Designing a nanobody against a glutaredoxin domain-containing protein

This site on a glutaredoxin domain-containing protein mixes oily side chains with polar ones across its helices and loops. The chemical problem is to shield the oily surface from water without leaving buried polar groups short of hydrogen-bond partners.

The target sequence is: MVEIIMFTGDTCGKCKGAKFNLGNLPPEAKEKLNLIERNVDQDPMAKRILTEKMGLNTLPTFVIDGNYDKPLIGFEENMGKIMEVLGL

The binder, a nanobody, starts as: QVQLVESGGGSVQAGGSLRLSCAASGNASSLKLLGWFRQGPGKEREGVASILPKYGRTYYTDSVKGRFTISQDNAKNTIYLQMNSLKPEDTAMYFCAGLSSYTFGFLKPELYSYWGRGTQVTVSS

Predicted structure:
């Protein structure tokens, strides 16, 4: 089981694209994935984690298995790493 | 713009082999995902095989696993479909398709942007 936190926002078009593509994962990869969405416009703690803890203002941003020290900024930029952790 | 041109279709007896080619031209280096799709008489277009050129990873629909192999020649901007142990149910128009962005919908035809005109494959009993 791989935990991925996806930081999103209400008006984030790239976040919609990322959600759509993650929804198209093959079943065996979906079984490995625990996806947690944290919308920074609806969750003030998520906003603080993104901007203060990680020092970022870019969405979507991904954190794999609680590793906040190595955030993955952008979906297309990190698709290779996401594939790797999901066995794709 | 990207143009995709298929070749290698034809008629073959059941149990035979064919090799399809798909040559990409124009801005072919922009393609992140390429694949083969097919449409049999009265059927919906379905995914057969796809490849992610950057990662060299391939995906196949279940009915062709072990019989079909997708491959690429990056120097020629060409992908291939080696079709072995052909069955009458493989009879279809085969299309090459491409996409300039990434998706995990590797075999979903509705996600692909560029399409060839198709090449007919007919497998006789």
């Amino acid at each position: 089981m791989v935990e991925i936190i996806m930081f999103t926002g209400d008006t984030c078009g790239k976040c919609k694209g990322a959600k759509f593509n993650l929804g198209n994962l093959p079943p065996e990869a979906k079984e490995k994935l625990n996806l947690i969405e944290r919308n920074v416009d609806q969750d003030p703690m998520a906003k603080r984690i993104l901007t203060e803890k990680m020092g970022l203002n870019t969405l979507p941003t991904f954190v794999i298995d609680g590793n906040y020290d190595k955030p993955l900024i952008g979906f297309e930029e990190n698709m290779g790493k996401i594939m790797e952790v999901l066995g794709l | 713009q990207v143009q995709l041109v298929e070749s290698g279709g034809g008629s073959v007896q059941a149990g035979g082999s064919l090799r399809l080619s798909c040559a990409a031209s124009g801005n072919a280096s922009s393609l992140k995902l390429l694949g083969w799709f097919r449409q049999g008489p009265g059927k919906e277009r379905e995914g057969v095989a796809s490849i992610l050129p950057k990662y060299g990873r391939t995906y196949y629909t279940d009915s062709v696993k072990g019989r079909f192999t997708i491959s690429q020649d990056n120097a020629k901007n060409t992908i291939y479909l080696q079709m072995n142990s052909l069955k009458p149910e493989d009879t279809a128009m085969y299309f090459c398709a491409g996409l300039s962005s990434y998706t995990f919908g590797f075999l979903k035809p509705e996600l692909y942007s560029y399409w060839g005109r198709g090449t007919q494959v007919t497998v006789s009993s």

All structures and outcomes here are computed, and none has been checked by experiment. Numbering is sequential along each chain, not an antibody scheme. Each round alters the binder's parent sequence, the best design so far, in its binding loops, CDR1 to CDR3.

The starting binder has no reliable placement on the target, so its contacts are unknown. Does changing tyrosine 55 to valine in CDR2 and lysine 108 to aspartate in CDR3 strengthen its hold? No, predicted binding gets weaker. Placement remains uncertain, so contacts offer no explanation, and the pair is dropped.

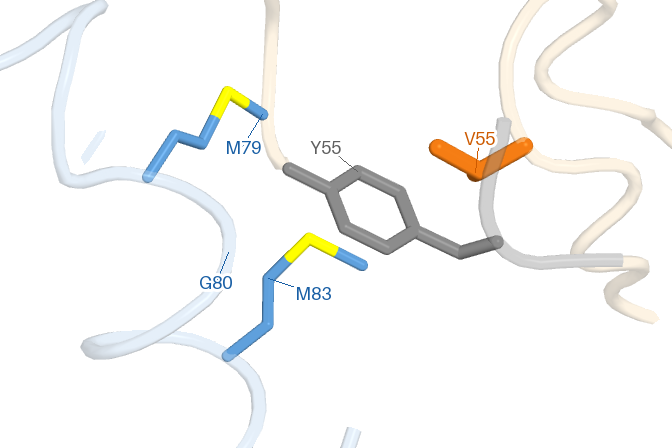
Tyrosine 55 to valine, with the old side chain gray, the new one orange, and target Met79, Gly80 and Met83 blue. Here and below, any dashes link polar atoms that lie close in one sampled model; a bond that most other predictions lack is treated as absent in the text.

With contacts still unknown, is there reason to worry about leucine 52 to aspartate in CDR2 plus leucine 111 to lysine in CDR3? Yes, binding is predicted to worsen. Trading oily groups for charges may be costly, but there is no dependable structure to show it. The parent sequence stays.

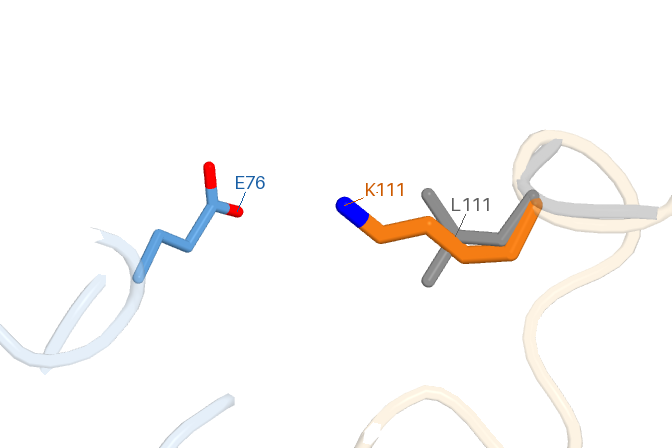
Leucine 111 to lysine near target Glu76, with the old binder laid onto the new pose.

Could serine 101 to alanine and phenylalanine 104 to valine, at CDR3 positions with no established partners, give a tighter hold? No, the modelled hold is looser. The complex is again unresolved, neither replacement can be blamed alone, and both are discarded.

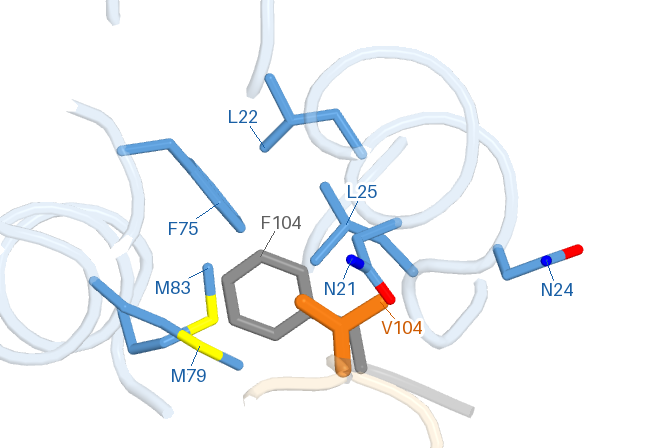
Phenylalanine 104 to valine, with target Leu22, Leu25, Phe75 and Met83.

Does tyrosine 102 to phenylalanine, at another CDR3 position with unknown contacts, strengthen binding? Yes, predicted binding strengthens, and the replacement enters the parent sequence. The binder now has a credible placement, with Phe102 lying against target Met79 and Met83 and making a backbone hydrogen bond to target Asn21. Removing the hydroxyl probably makes the ring easier to bury beside methionines.

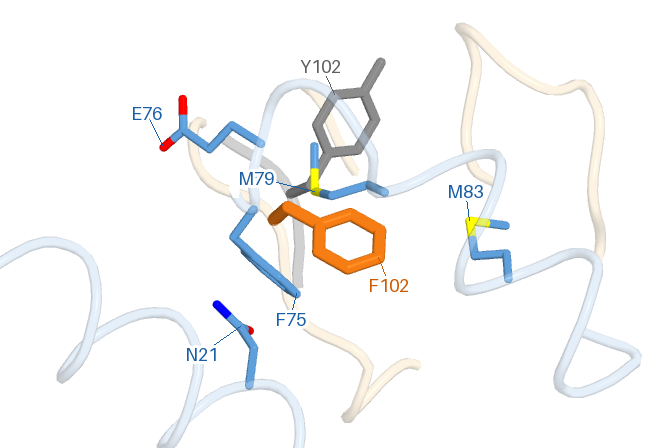
Tyrosine 102 to phenylalanine, with target Asn21, Met79 and Met83.

Next along CDR3, Thr103 hydrogen-bonds to target Asn21. Is threonine 103 to leucine a cause for concern? No, it seems to leave predicted binding alone, and it is not kept. Leucine rests against Asn21 and binder Phe104 gains a backbone hydrogen bond to that residue, while binder Leu52 loses target Met83. The gains and losses may cancel.

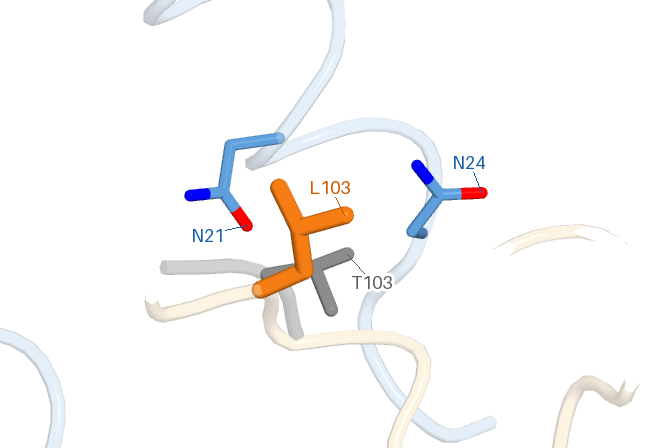
Threonine 103 to leucine, with target Asn21 and Asn24.

Binder Thr103 thus retains its bond to target Asn21, while Lys32 in CDR1 has no consistent partner. Could lysine 32 to arginine with threonine 103 to glutamine tighten the hold? Yes, the predicted hold is far tighter, and both are carried forward. Gln103 lies against target Asn21, and Arg32 still lacks a steady contact. Binder Phe104 gains a backbone hydrogen bond to Asn21 and contact with target Met79, and binder Leu111 reaches target Asn24. Glutamine may help seat the loop beside these amides, though its share cannot be separated from arginine's.

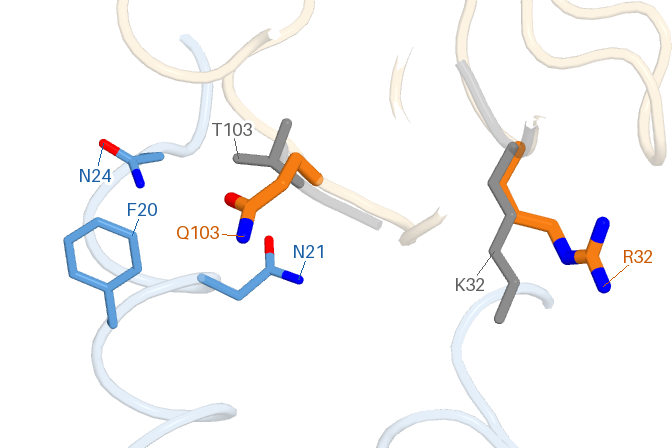
Threonine 103 to glutamine and lysine 32 to arginine, with target Phe20, Asn21 and Asn24.

Besides bonding to target Asn21, binder Phe104 nestles among target Leu22, Leu25, Phe75, Met79, Ile82, Met83 and Leu88. Does phenylalanine 104 to asparagine strengthen binding? No, predicted binding gets far weaker, and the binder loses its defined placement. A small polar amide presumably cannot fill this oily hollow, and Phe104 stays.

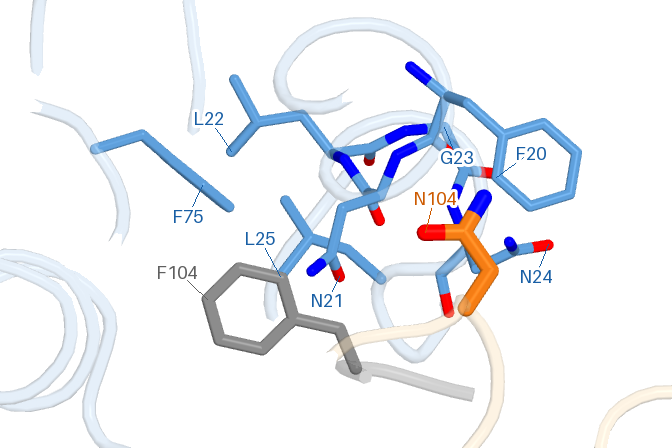
Phenylalanine 104 to asparagine, laid onto the earlier pose, with target Asn21, Leu22, Leu25 and Phe75.

In CDR2, Arg57 touches target Leu88 and hydrogen-bonds to its backbone, while binder Gln103 meets target Asn21. Should arginine 57 to tyrosine with glutamine 103 to leucine be a worry? Yes, binding is predicted to worsen, and the pair is set aside. Tyr57 contacts target Gly80 and Met83, while Leu103 touches target Glu76 and makes a backbone hydrogen bond to Asn21. Binder Tyr59 gains target Pro26 and Glu28, and binder Tyr55 shifts from Met83 to target Met79. However, binder Phe104 and Leu111 lose target Leu88 and Phe20, respectively, which may outweigh the gains.

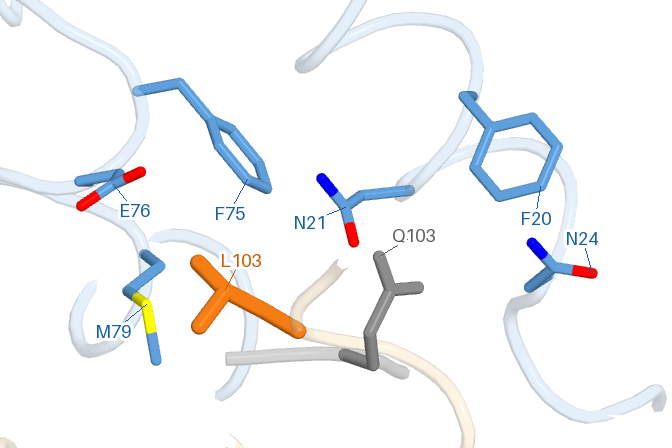
Glutamine 103 to leucine, with target Phe20, Asn21 and Glu76.

Binder Leu111 sits against target Phe20 and Asn24. Could leucine 111 to lysine alone give a tighter hold? No, the computed hold is far looser, with no trustworthy placement. A charged tip probably suits the aromatic surface poorly, and leucine remains.

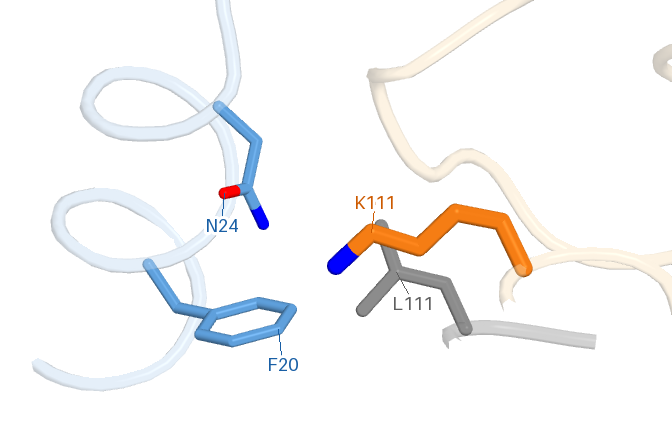
Leucine 111 to lysine, with target Phe20 and Asn24.

Is it risky to change leucine 111 to serine, at that same contact with target Phe20 and Asn24? Yes, binding is predicted to worsen greatly, so leucine again remains. Serine makes no lasting contact, and Phe106 in CDR3 loses target Leu88. Taken with the lysine result, this suggests a need for nonpolar bulk.

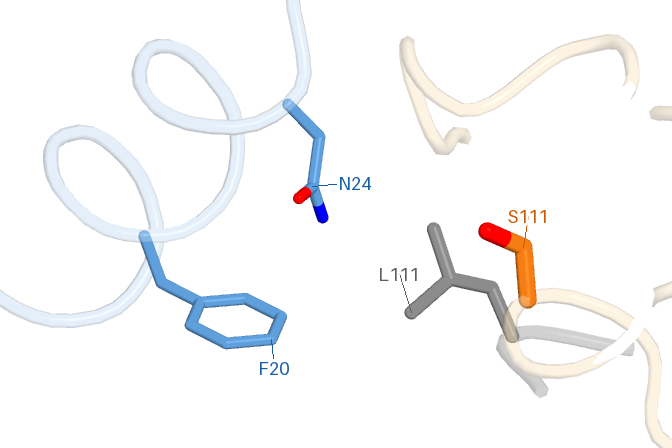
Leucine 111 to serine, with target Phe20 and Asn24.

Binder Phe102 touches target Met79 and bonds to target Asn21, while binder Phe106 covers target Pro26 and Leu88. Does phenylalanine 102 to arginine with phenylalanine 106 to isoleucine strengthen binding? No, modelled binding gets far weaker, no clear arrangement emerges, and neither is kept. Charge beside methionine, the loss of a ring against proline, or both could be responsible.

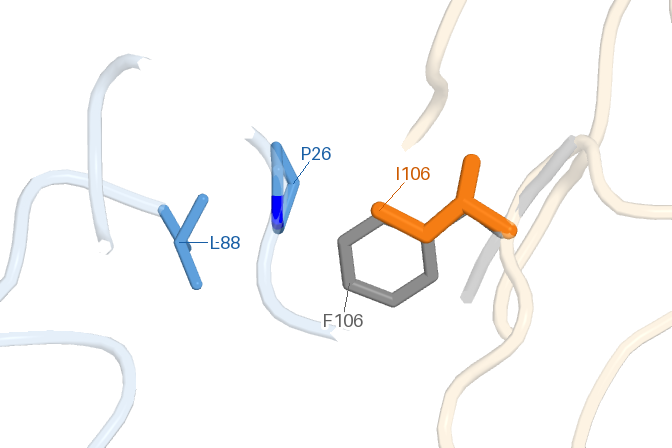
Phenylalanine 106 to isoleucine, laid onto the earlier pose, with target Pro26 and Leu88.

Binder Gln103 rests against target Asn21. Could glutamine 103 to lysine tighten the hold? No, the predicted hold is far looser, and glutamine stays. The new contacts are uncertain, but a position that accommodates uncharged threonine, leucine and glutamine may tolerate a positive charge poorly.

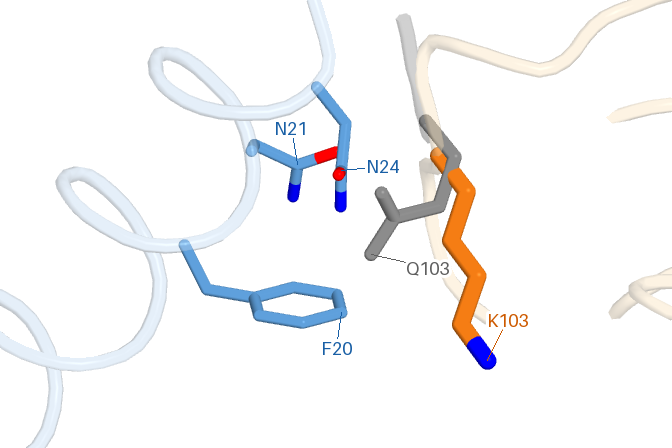
Glutamine 103 to lysine, with target Phe20, Asn21 and Asn24.

Binder Arg57 still touches target Leu88 and bonds to its backbone. Does arginine 57 to tyrosine by itself strengthen binding? Yes, predicted binding strengthens, and Tyr57 joins the parent sequence. Its ring lies against target Met83 and Leu88, oily neighbors that plausibly suit it better than arginine. Binder Tyr59 gains contact with target Pro26 and a hydrogen bond to target Glu28, and binder Lys108 meets target Asn24, although binder Phe106 loses Leu88. The earlier setback with Tyr57 therefore points to the accompanying Leu103.

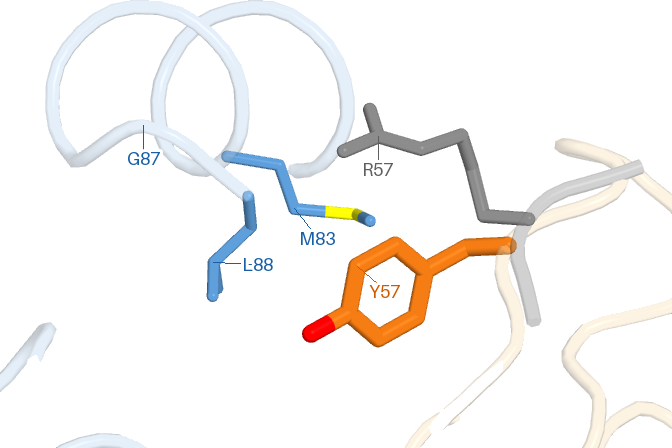
Arginine 57 to tyrosine, with target Met83, Gly87 and Leu88.

Binder Tyr55 lies over target Gly80 and Met83. Is tyrosine 55 to tryptophan grounds for concern? Yes, binding is predicted to worsen sharply, and tyrosine is retained. No reliable placement results, perhaps because the larger ring fits poorly against the helix.

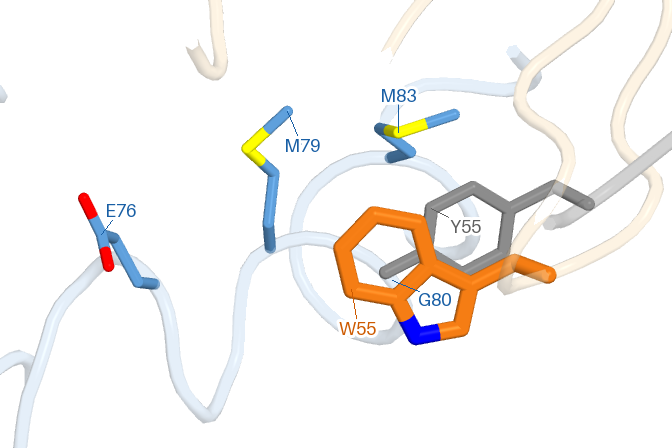
Tyrosine 55 to tryptophan, with target Met79, Gly80 and Met83.

Binder Tyr55 keeps those contacts, whereas Leu99 in CDR3 has no regular target partner. Could tyrosine 55 to tryptophan with leucine 99 to threonine give a tighter hold? No, the modelled hold is far looser, and both are dropped. Trp55 touches target Met79 and Gly80, and Thr99 finds no steady partner. Binder Gln103 loses target Asn21 and binder Phe104 loses target Leu88, suggesting that the bulkier ring may displace the interface.

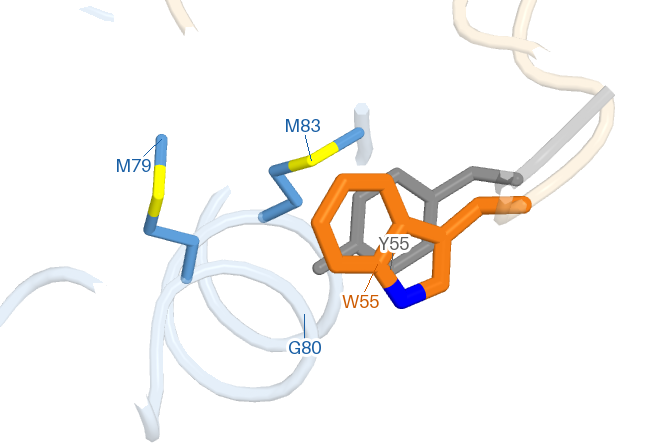
Tyrosine 55 to tryptophan in the paired replacement, with target Met79, Gly80 and Met83.

Binder Leu111 still meets target Phe20 and Asn24. Does leucine 111 to lysine strengthen binding now that the binder carries Tyr57? No, predicted binding again gets far weaker, with no settled placement. The preference for an oily side chain appears to persist, and the parent sequence stands.

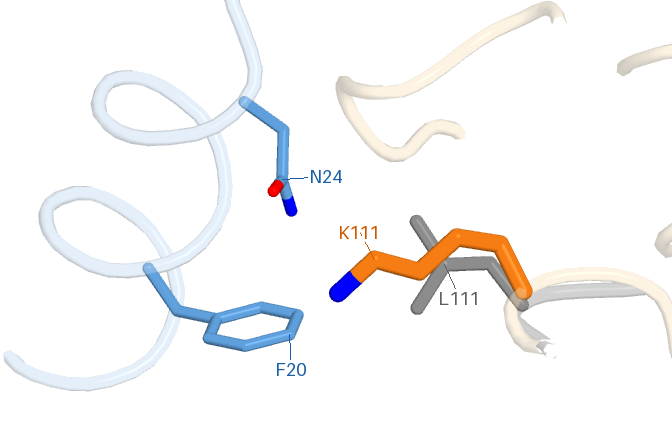
Leucine 111 to lysine, laid onto the earlier pose, with target Phe20 and Asn24.

Binder Leu52 touches target Met83, and binder Phe104 occupies the hollow around target Leu22, Leu25 and Phe75. Should leucine 52 to valine with phenylalanine 104 to isoleucine raise concern? Yes, binding is predicted to worsen greatly, the placement becomes doubtful, and neither is adopted. Both new residues are oily but smaller, so size and shape probably matter at one or both positions.

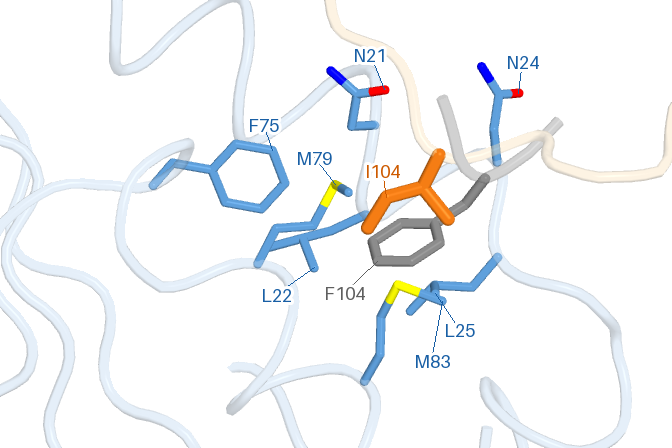
Phenylalanine 104 to isoleucine, with target Leu22, Leu25, Phe75 and Met83.

Binder Tyr57 covers target Met83 and Leu88, while binder Gln103 touches target Asn21 and now hydrogen-bonds to target Asn24. Could tyrosine 57 to proline with glutamine 103 to tyrosine tighten the hold? No, the computed hold is far looser, contacts cannot be assigned, and the pair is dropped. Proline may distort CDR2, or tyrosine may crowd the asparagines.

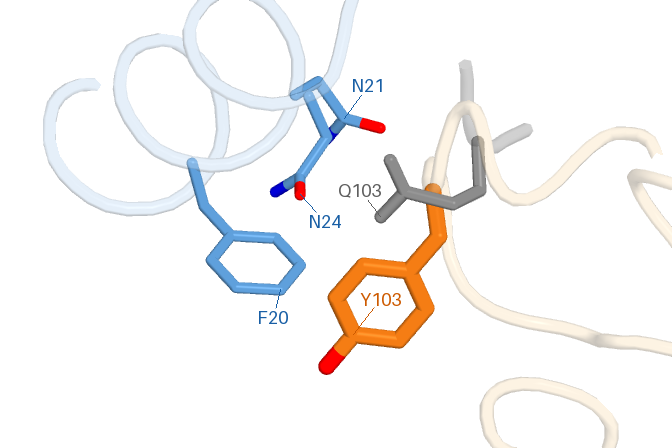
Glutamine 103 to tyrosine, with target Phe20, Asn21 and Asn24.

The best design carries lysine 32 to arginine, arginine 57 to tyrosine, tyrosine 102 to phenylalanine and threonine 103 to glutamine. Its predicted binding is far better than that of the starting binder, with moderate confidence in the interface.

Its sequence is: QVQLVESGGGSVQAGGSLRLSCAASGNASSLRLLGWFRQGPGKEREGVASILPKYGYTYYTDSVKGRFTISQDNAKNTIYLQMNSLKPEDTAMYFCAGLSSFQFGFLKPELYSYWGRGTQVTVSS

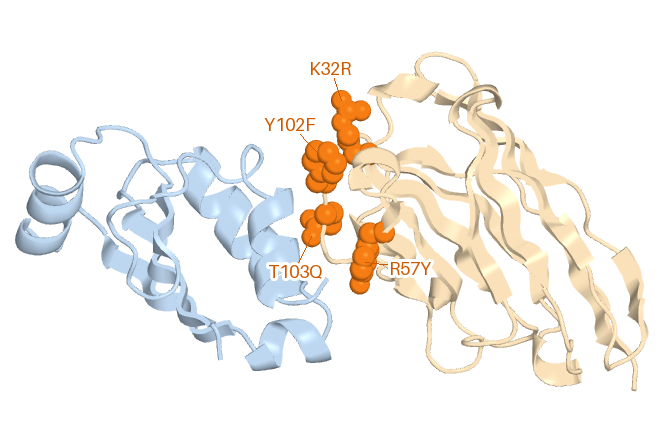
The whole final complex, with the target pale blue, the binder pale orange and side chains that differ from the start as orange spheres.

The predictions favor a binder with an oily center: Phe104 in the hollow around target Leu22, Leu25 and Phe75, Phe102 against target Met79, and Leu111 against target Phe20. In CDR2 they favor tyrosines at 55 and 57, which join binder Leu52 around target Met83. Binder Phe106 and Tyr59 cover target Pro26.

Around that center, the favored design satisfies target Asn21 through backbone hydrogen bonds from binder positions 102 and 104, target Asn24 through binder Gln103 and Lys108, and target Glu28 through binder Tyr59. In the binder, the predictions disfavor asparagine at 104, lysine or serine at 111, lysine or leucine in place of Gln103, and tryptophan at 55. Smaller oily residues at 104 also look unpromising, though that evidence comes only from paired replacements.